Side-chain swaps in a minibinder against an archaeal PRC-barrel protein

An exposed β-strand poses a mixed chemical problem: its backbone offers hydrogen bonds, while its side chains place greasy groups beside charges that are costly to shield from water. The site considered here, on a PRC-barrel domain-containing protein from Archaea, combines such a strand with a short helix and nearby loops. All structures and binding effects described are computed, and none is measured.

Target sequence: MKELRHKSLPFEKTIEIRKILGKEVLTRGGKKLGSVKSIQIDPEDLTVEGIVVDTGLFEANHYIDKNYIKQISQQAVMLKVDPVSEYVGLDVLDSTGAKIGKVKSVNRSRNTNNLISITVEGRKVGGEMMFTSDYIDAVGDSIMLKEKFAKT

Starting binder sequence: MPMTVEEKVERLKEELRLLYPDYEVEVKTVERPDGDYAIFRLRDPATGRRLYFFIHLDSADDFIEWLRELRRERQ

The predicted pose of the binder on its target:
Amino acid sequence: MKELRHKSLPFEKTIEIRKILGKEVLTRGGKKLGSVKSIQIDPEDLTVEGIVVDTGLFEANHYIDKNYIKQISQQAVMLKVDPVSEYVGLDVLDSTGAKIGKVKSVNRSRNTNNLISITVEGRKVGGEMMFTSDYIDAVGDSIMLKEKFAKT
Amino acid sequence: MPMTVEEKVERLKEELRLLYPDYEVEVKTVERPDGDYAIFRLRDPATGRRLYFFIHLDSADDFIEWLRELRRERQ
């Protein structure tokens, strides 16, 4: 409505950076991803570009672009998505339900949630396997692949 | 202009050889109702380490770019 005519201080529509730091970050599904470690600001237009989340696990930092942020409430930063990094540690099953390993890591486009591939490690397969994302049939408590795995 | 299956496989093979220059590379193409797949089996003859790449060829261009990015990060 009126942009600069409302003279109230912007504090009513803004939040201090120090109050965002350390906030819990929740996925779209409501799972705790971690806490806000830092906020990235575009120095030319002075807008928030994204946040860095400390997951407390094996990953040092997880950058989340502002476009994946639904809102910042008093309790939490809420995301629009479930990050693909949550696939790490899930069992991987072939199309017949046979377990071939666990997700060791996810490979995504830098600074995005666009999954390129998963890296799977399993003792019975004798090595690392990498599957492009379109090889995945379903994700739930485990990852189901579209194909029966055939060794060698 | 879109690449053929054979061109995609050759481009993928080239990128994998650049990333893993000492690995032996074997490739097999698998035809399915939802498109063609390439299965690359890489073996390091010095250590016996094996790497398997299961690639839906509709994703070949995206995967090639990711391999190039990975190679740049190693340098």

Below, residues numbered above 100 belong to the target and all others to the binder. Each variant is made from the best design so far and compared with it.

The first variant combines Asp34Glu, Arg41Asn and Tyr52Asn. Loop residue Asp34 grazes target Lys146, and Arg41, on the second strand, hydrogen-bonds to the Thr152 backbone. Tyr52, on the third strand, pairs its backbone with Glu128 and Met130 and rests against Met129. Together the swaps are predicted to weaken the interaction. No reliable pose emerges, though the short asparagines may lack the reach of the residues they replace.

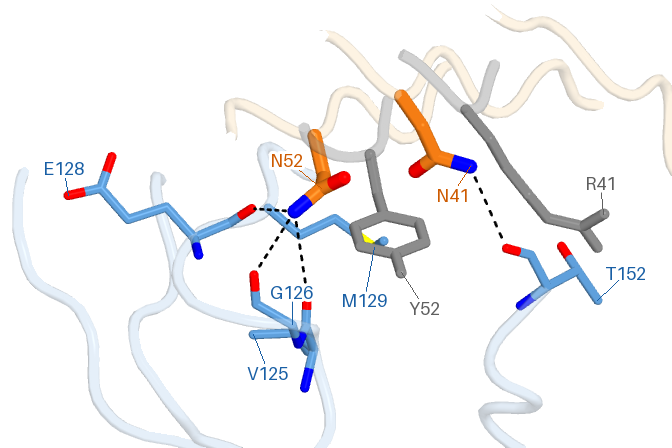
Tyr52Asn and Arg41Asn near target Glu128, Met129 and Thr152, with old side chains gray, new ones orange and target residues blue. These views use one predicted model apiece and draw its polar contacts as dashes; the text goes by what most predictions agree on, which may be fewer bonds.

Tyr37His and Arg41Glu both alter the second strand, where Tyr37 leans on target Tyr135 and Arg41 meets Thr152. With this pair, affinity will probably decrease. The binder cannot be placed with confidence. Glutamate cannot donate arginine's hydrogen bond, which is one possible cause.

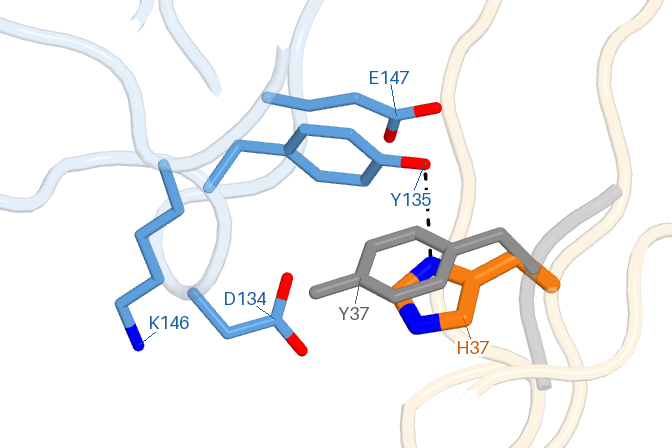
Tyr37His near target Asp134, Tyr135 and Glu147.

Leu51Phe and Tyr52Met change third-strand neighbors, one brushing target Glu128 and the other lying against Met129. The predicted verdict is an impaired binder. The pose is uncertain, so no contact explains the loss.

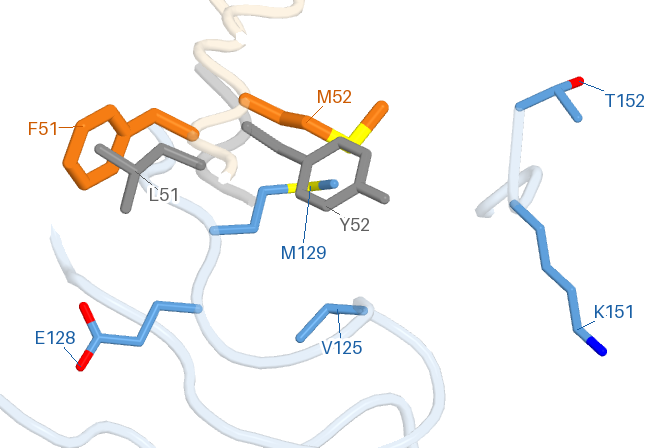
Tyr52Met and Leu51Phe near target Glu128, Met129 and Thr152.

Arg32His replaces a loop residue salt-bridged to target Glu147, and Trp66Thr replaces a second-helix residue covering Asn107, Ile116 and Met130. The pair is expected to weaken the interaction. No dependable complex results. Histidine is mostly uncharged and threonine far smaller than tryptophan, so lost charge or lost coverage could be responsible.

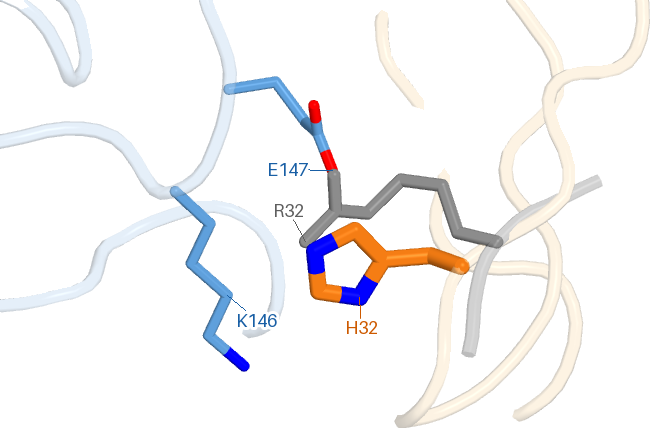
Arg32His near target Lys146 and Glu147.

Arg32Phe, Arg50Lys and Tyr52Arg change the partner of target Glu147, a third-strand residue skimming Gly126, Gly127 and Glu128, and the ring beside Met129. Modelled affinity falls, and the binding arrangement is unresolved. Phenylalanine cannot form a salt bridge, but the other swaps may also contribute.

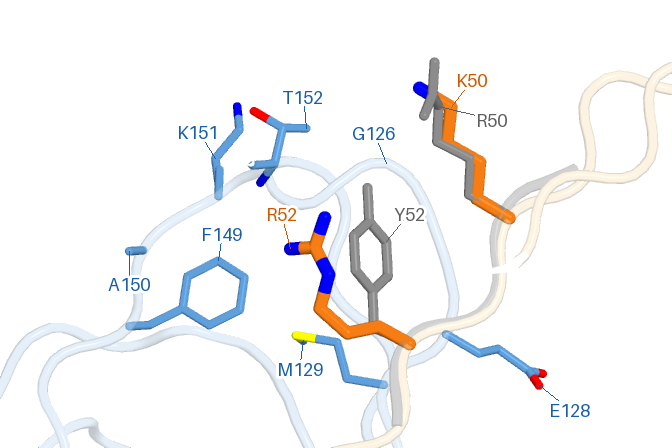
Tyr52Arg and Arg50Lys near target Glu128, Met129 and Thr152, with the variant laid onto the earlier design's pose.

Arg49Gln and Arg50Tyr sit early in the third strand, where Arg49 forms a salt bridge with target Glu128 and Arg50 makes only glancing contact. The computed verdict is a poorer binder. Its placement is unreliable, although removing positive charges beside a glutamate plausibly costs attraction.

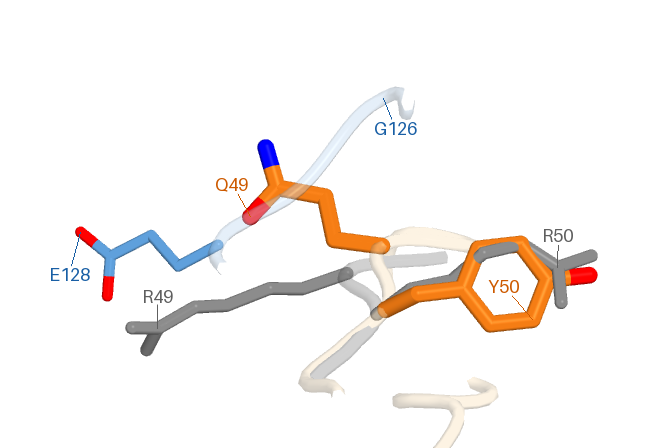
Arg50Tyr and Arg49Gln near target Gly126 and Glu128.

Arg41Gln, Tyr52Lys and Ile55His replace strand residues that rest on target Thr152, Met129 and Thr132, respectively. The combination is predicted to loosen the interaction, and no credible pose is found. More polar groups at positions 52 and 55 may pack less well, but their effects cannot be separated from the loss of Arg41.

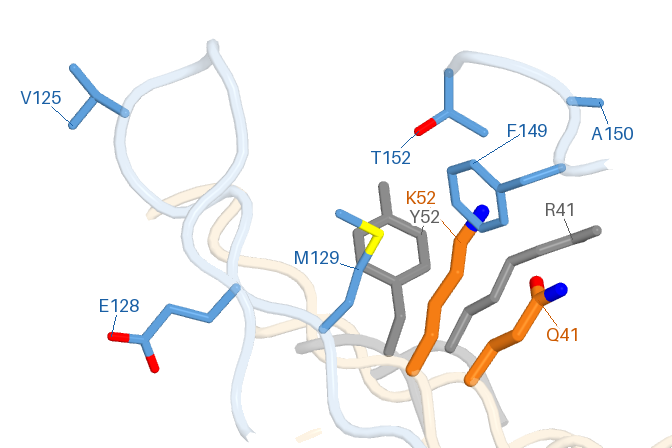
Tyr52Lys and Arg41Gln near target Glu128, Met129 and Thr152.

Tyr52Gln changes the side chain against target Met129, while Glu69Asp shortens a second-helix residue with no steady contact. Affinity will probably stay put, and neither swap is kept. Gln52 preserves the backbone pairing and Met129 contact, and Asp69 remains unengaged. Elsewhere, Ser59 reaches Thr132 and Phe63 reaches Ser117. The ring at position 52 thus appears dispensable, as suits a residue that pairs through its backbone.

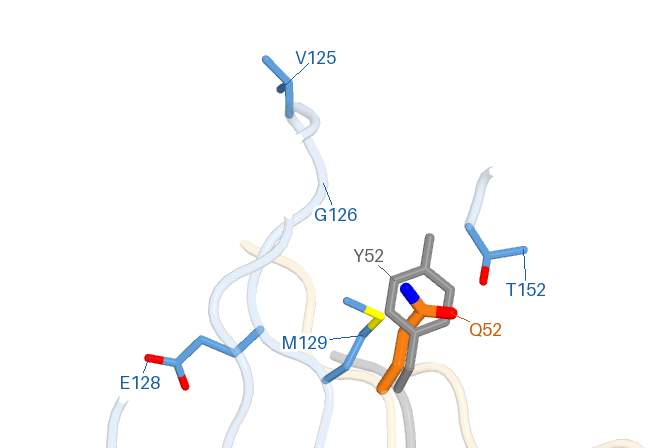
Tyr52Gln near target Glu128, Met129 and Thr152.

Arg49Tyr replaces the salt-bridge partner of target Glu128, and Glu73Trp changes a second-helix residue with no lasting contact. The predicted verdict is an equivalent binder, so the starting design stands. The pose is doubtful, making this only weak evidence that Arg49 is replaceable.

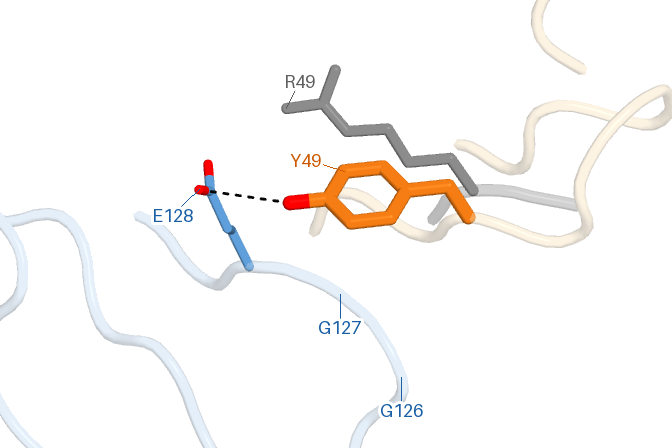
Arg49Tyr near target Gly126, Gly127 and Glu128.

Arg32Lys and Tyr37His alter the salt bridge to target Glu147 and the ring against Tyr135. The pair is predicted to strengthen the interaction greatly and becomes the best design so far. Lys32 keeps the salt bridge and also lies against Glu147, while His37 adds a hydrogen bond to its packing on Tyr135. The binder shifts: Arg50 pairs its backbone with Glu128, Leu51 settles against that residue, and Phe63 reaches Ser117, although Trp66 leaves Ile116. Longer strand pairing and the new polar contact may explain the gain. Neither swap earns sole credit, and His37 has already appeared in a poorer variant alongside Arg41Glu.

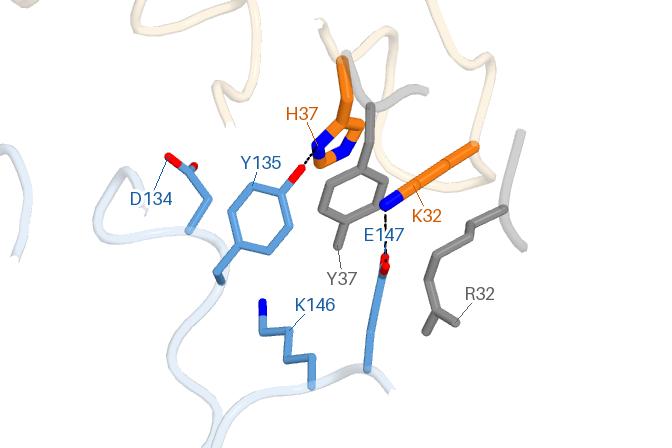
Arg32Lys and Tyr37His near target Tyr135 and Glu147.

Tyr52Glu, Phe54Leu and Ser59Asp affect the third strand and following loop. Tyr52 touches target Met129 and Ser59 touches Thr132, while Phe54 nestles among Met129, Phe131, Tyr135 and Phe149 and pairs its backbone with Met130 and Thr132. Affinity will probably drop sharply. No trustworthy pose remains. Leucine may underfill the aromatic cluster, and the new carboxylates may be repelled by Glu128 and Asp134.

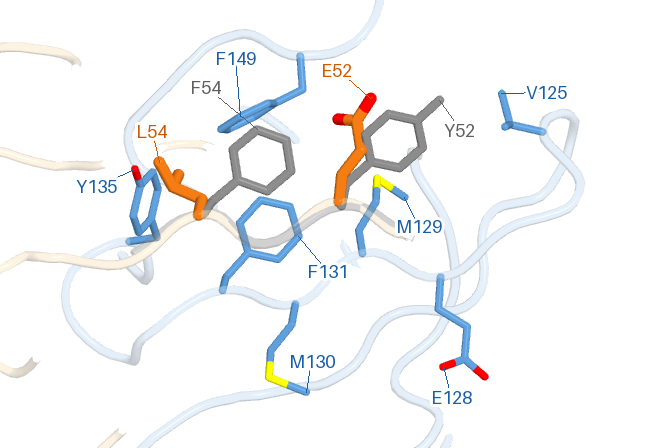
Phe54Leu and Tyr52Glu near target Glu128, Met129, Phe131 and Tyr135, with the variant laid onto the earlier design's pose.

Arg50Leu and Tyr52Val change residues whose backbones pair with target Glu128, with Tyr52 also bonding to Met130 and touching Met129. The modelled verdict is a comparable binder, and the swaps are not retained. The pairing survives, Leu50 gains contact with Val125, and Val52 loses contact with Met129. These packing changes may offset each other.

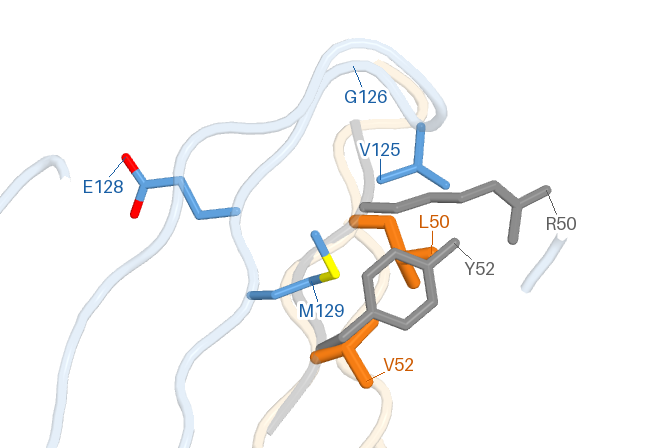
Tyr52Val and Arg50Leu near target Val125, Glu128 and Met129.

Tyr52Phe, Ser59Phe and Glu69Lys alter the ring on target Met129, the loop residue on Thr132 and a helix position with no steady partner. They are expected to weaken the interaction severely. Phe52 reproduces the tyrosine's contacts and Lys69 finds no partner. Phe59 lies against Asp134 instead of Thr132, Phe54 gains a backbone hydrogen bond to Thr132, and Phe63 leaves Ser117. A nonpolar ring beside a carboxylate may be costly, but the contacts hardly explain so large a loss.

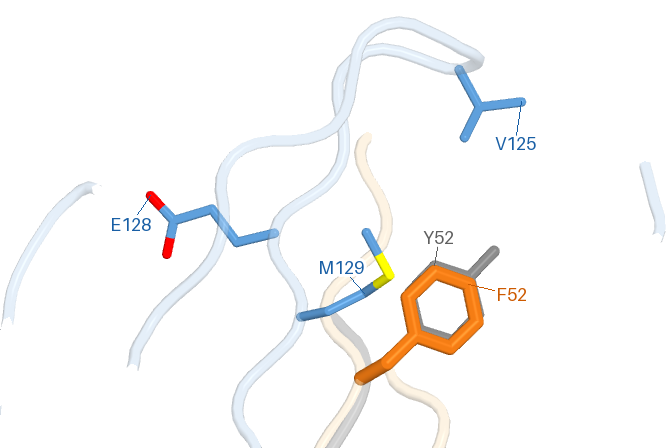
Tyr52Phe near target Val125, Glu128 and Met129.

Lys32Glu reverses the charge facing target Glu147, and Phe53Trp enlarges the third-strand ring on Met130. Predicted affinity falls steeply, with no secure placement of the binder. Repulsion from Glu147 is a likely contributor, though tryptophan could also crowd Met130.

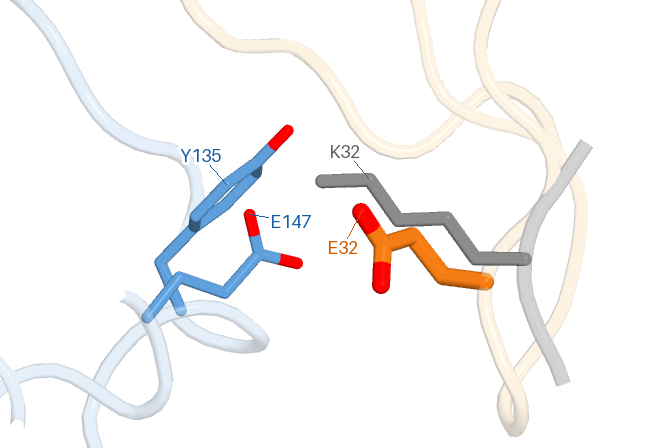
Lys32Glu near target Tyr135 and Glu147, with the variant laid onto the earlier design's pose.

Leu51Pro, Ile55Met and Ser59Gly replace one residue lying against target Glu128 and two against Thr132. The computed verdict is a badly impaired binder, whose pose is undetermined. Proline lacks a backbone NH and may distort the pairing strand, while glycine could loosen the loop.

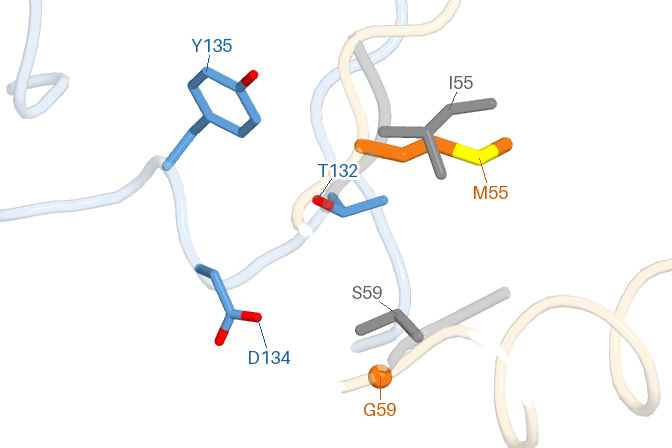
Ile55Met and Ser59Gly near target Thr132, Asp134 and Tyr135.

Phe54Met and Ile55Lys change the ring in the target's aromatic cluster and its neighbor on Thr132. The pair is predicted to weaken the interaction. The binder docks differently, with Lys55 salt-bridged to Asp134. Met54 hydrogen-bonds through its backbone to Thr132 and touches Asp134, Tyr135, Lys146 and Glu147, but gives up Met129, Met130, Phe131 and Phe149. The new salt bridge apparently cannot repay the lost packing and pairing.

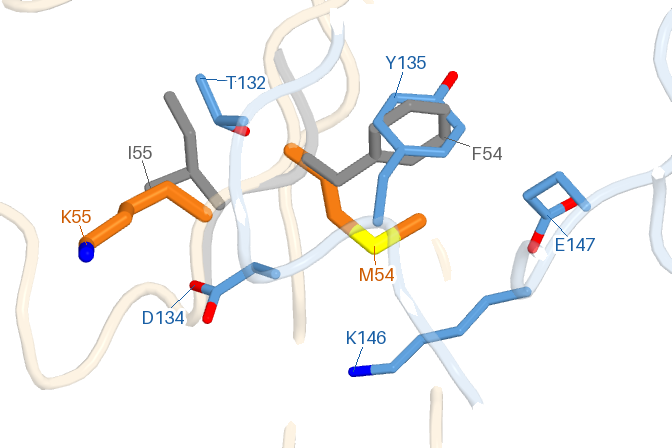
Phe54Met and Ile55Lys near target Thr132, Asp134 and Tyr135, with the old binder laid onto the new pose.

Val27Tyr changes a first-strand residue with no steady contact, and Ser59Tyr enlarges the loop residue on target Thr132. Affinity will probably increase, and this variant becomes the best design so far. Tyr27 stays unengaged, whereas Tyr59 spans Ile116 and Thr132 and hydrogen-bonds to Ser133. Its hydroxyl may supply an anchor that phenylalanine lacks, although the two rings are tested alongside different swaps and Tyr27 could act indirectly.

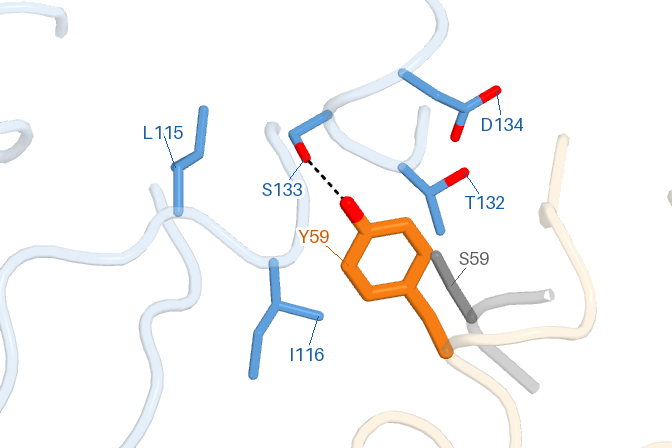
Ser59Tyr near target Ile116, Thr132, Ser133 and Asp134.

Tyr52Ile, Phe63Val and Glu69Asp replace the strand residue on target Met129, a second-helix residue on Met130 and the unengaged helix glutamate. The predicted verdict is an improved binder, and all three are kept. Ile52 retains the pairing and Met129 contact and adds Thr152, Val63 still touches Met130, and Asp69 grazes Arg110. Ile55 now also reaches Met130 and Tyr59 reaches Asp134, though Arg72 approaches the like-charged Arg110. Strand-favoring isoleucine and a smaller helix side chain may allow closer seating, but no swap is isolated.

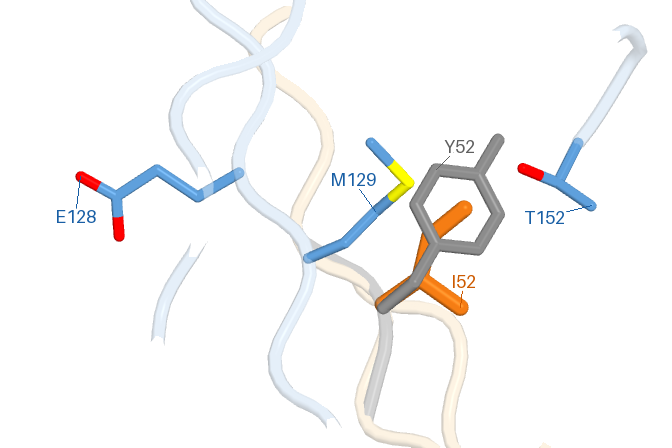
Tyr52Ile near target Glu128, Met129 and Thr152.

This last variant is the best overall, carrying Val27Tyr, Arg32Lys, Tyr37His, Tyr52Ile, Ser59Tyr, Phe63Val and Glu69Asp. It is predicted to bind far better than the starting design, and its interface is modelled with confidence.

Final binder sequence: MPMTVEEKVERLKEELRLLYPDYEVEYKTVEKPDGDHAIFRLRDPATGRRLIFFIHLDYADDVIEWLRDLRRERQ

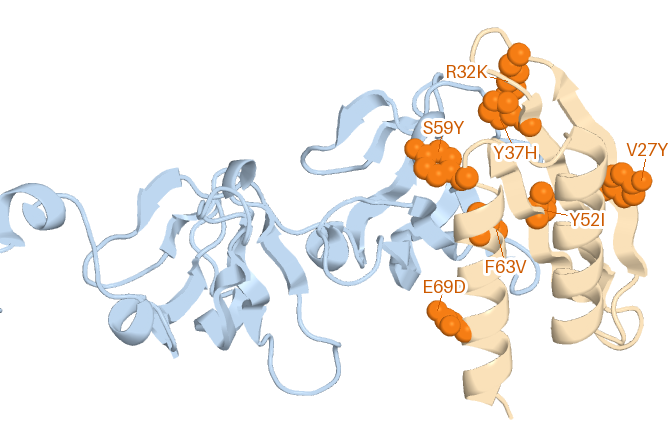
The whole final complex, with the target pale blue, the binder pale orange and side chains that differ from the start shown as orange spheres.

The predictions favor a binder that extends the target's sheet, pairing the backbone of positions 50, 52, 54 and 56 with Glu128, Met130 and Thr132. Position 52 needs no ring and accommodates isoleucine. Position 54 appears to suit phenylalanine, set among Phe131, Tyr135 and Phe149, while nonpolar Phe53, Ile55, Val63 and Trp66 cover Met130. Around this core, the models favor rings that also hydrogen-bond, with His37 at Tyr135 and Tyr59 at Ser133. They also favor complementary charges: Lys32 at Glu147 and, less certainly, Arg49 at Glu121 and Glu128 and Glu65 at Arg110.

Because the swaps come in groups, the cautions are inferences. The predictions argue against losing the positive charge at position 32, placing proline in the pairing strand, or replacing Phe54, Ile55 or Trp66 with the residues tried here. They also disfavor charged side chains at position 52, aspartate, glycine or phenylalanine at position 59, and replacing Arg41, even though it has no steady contact in the final model.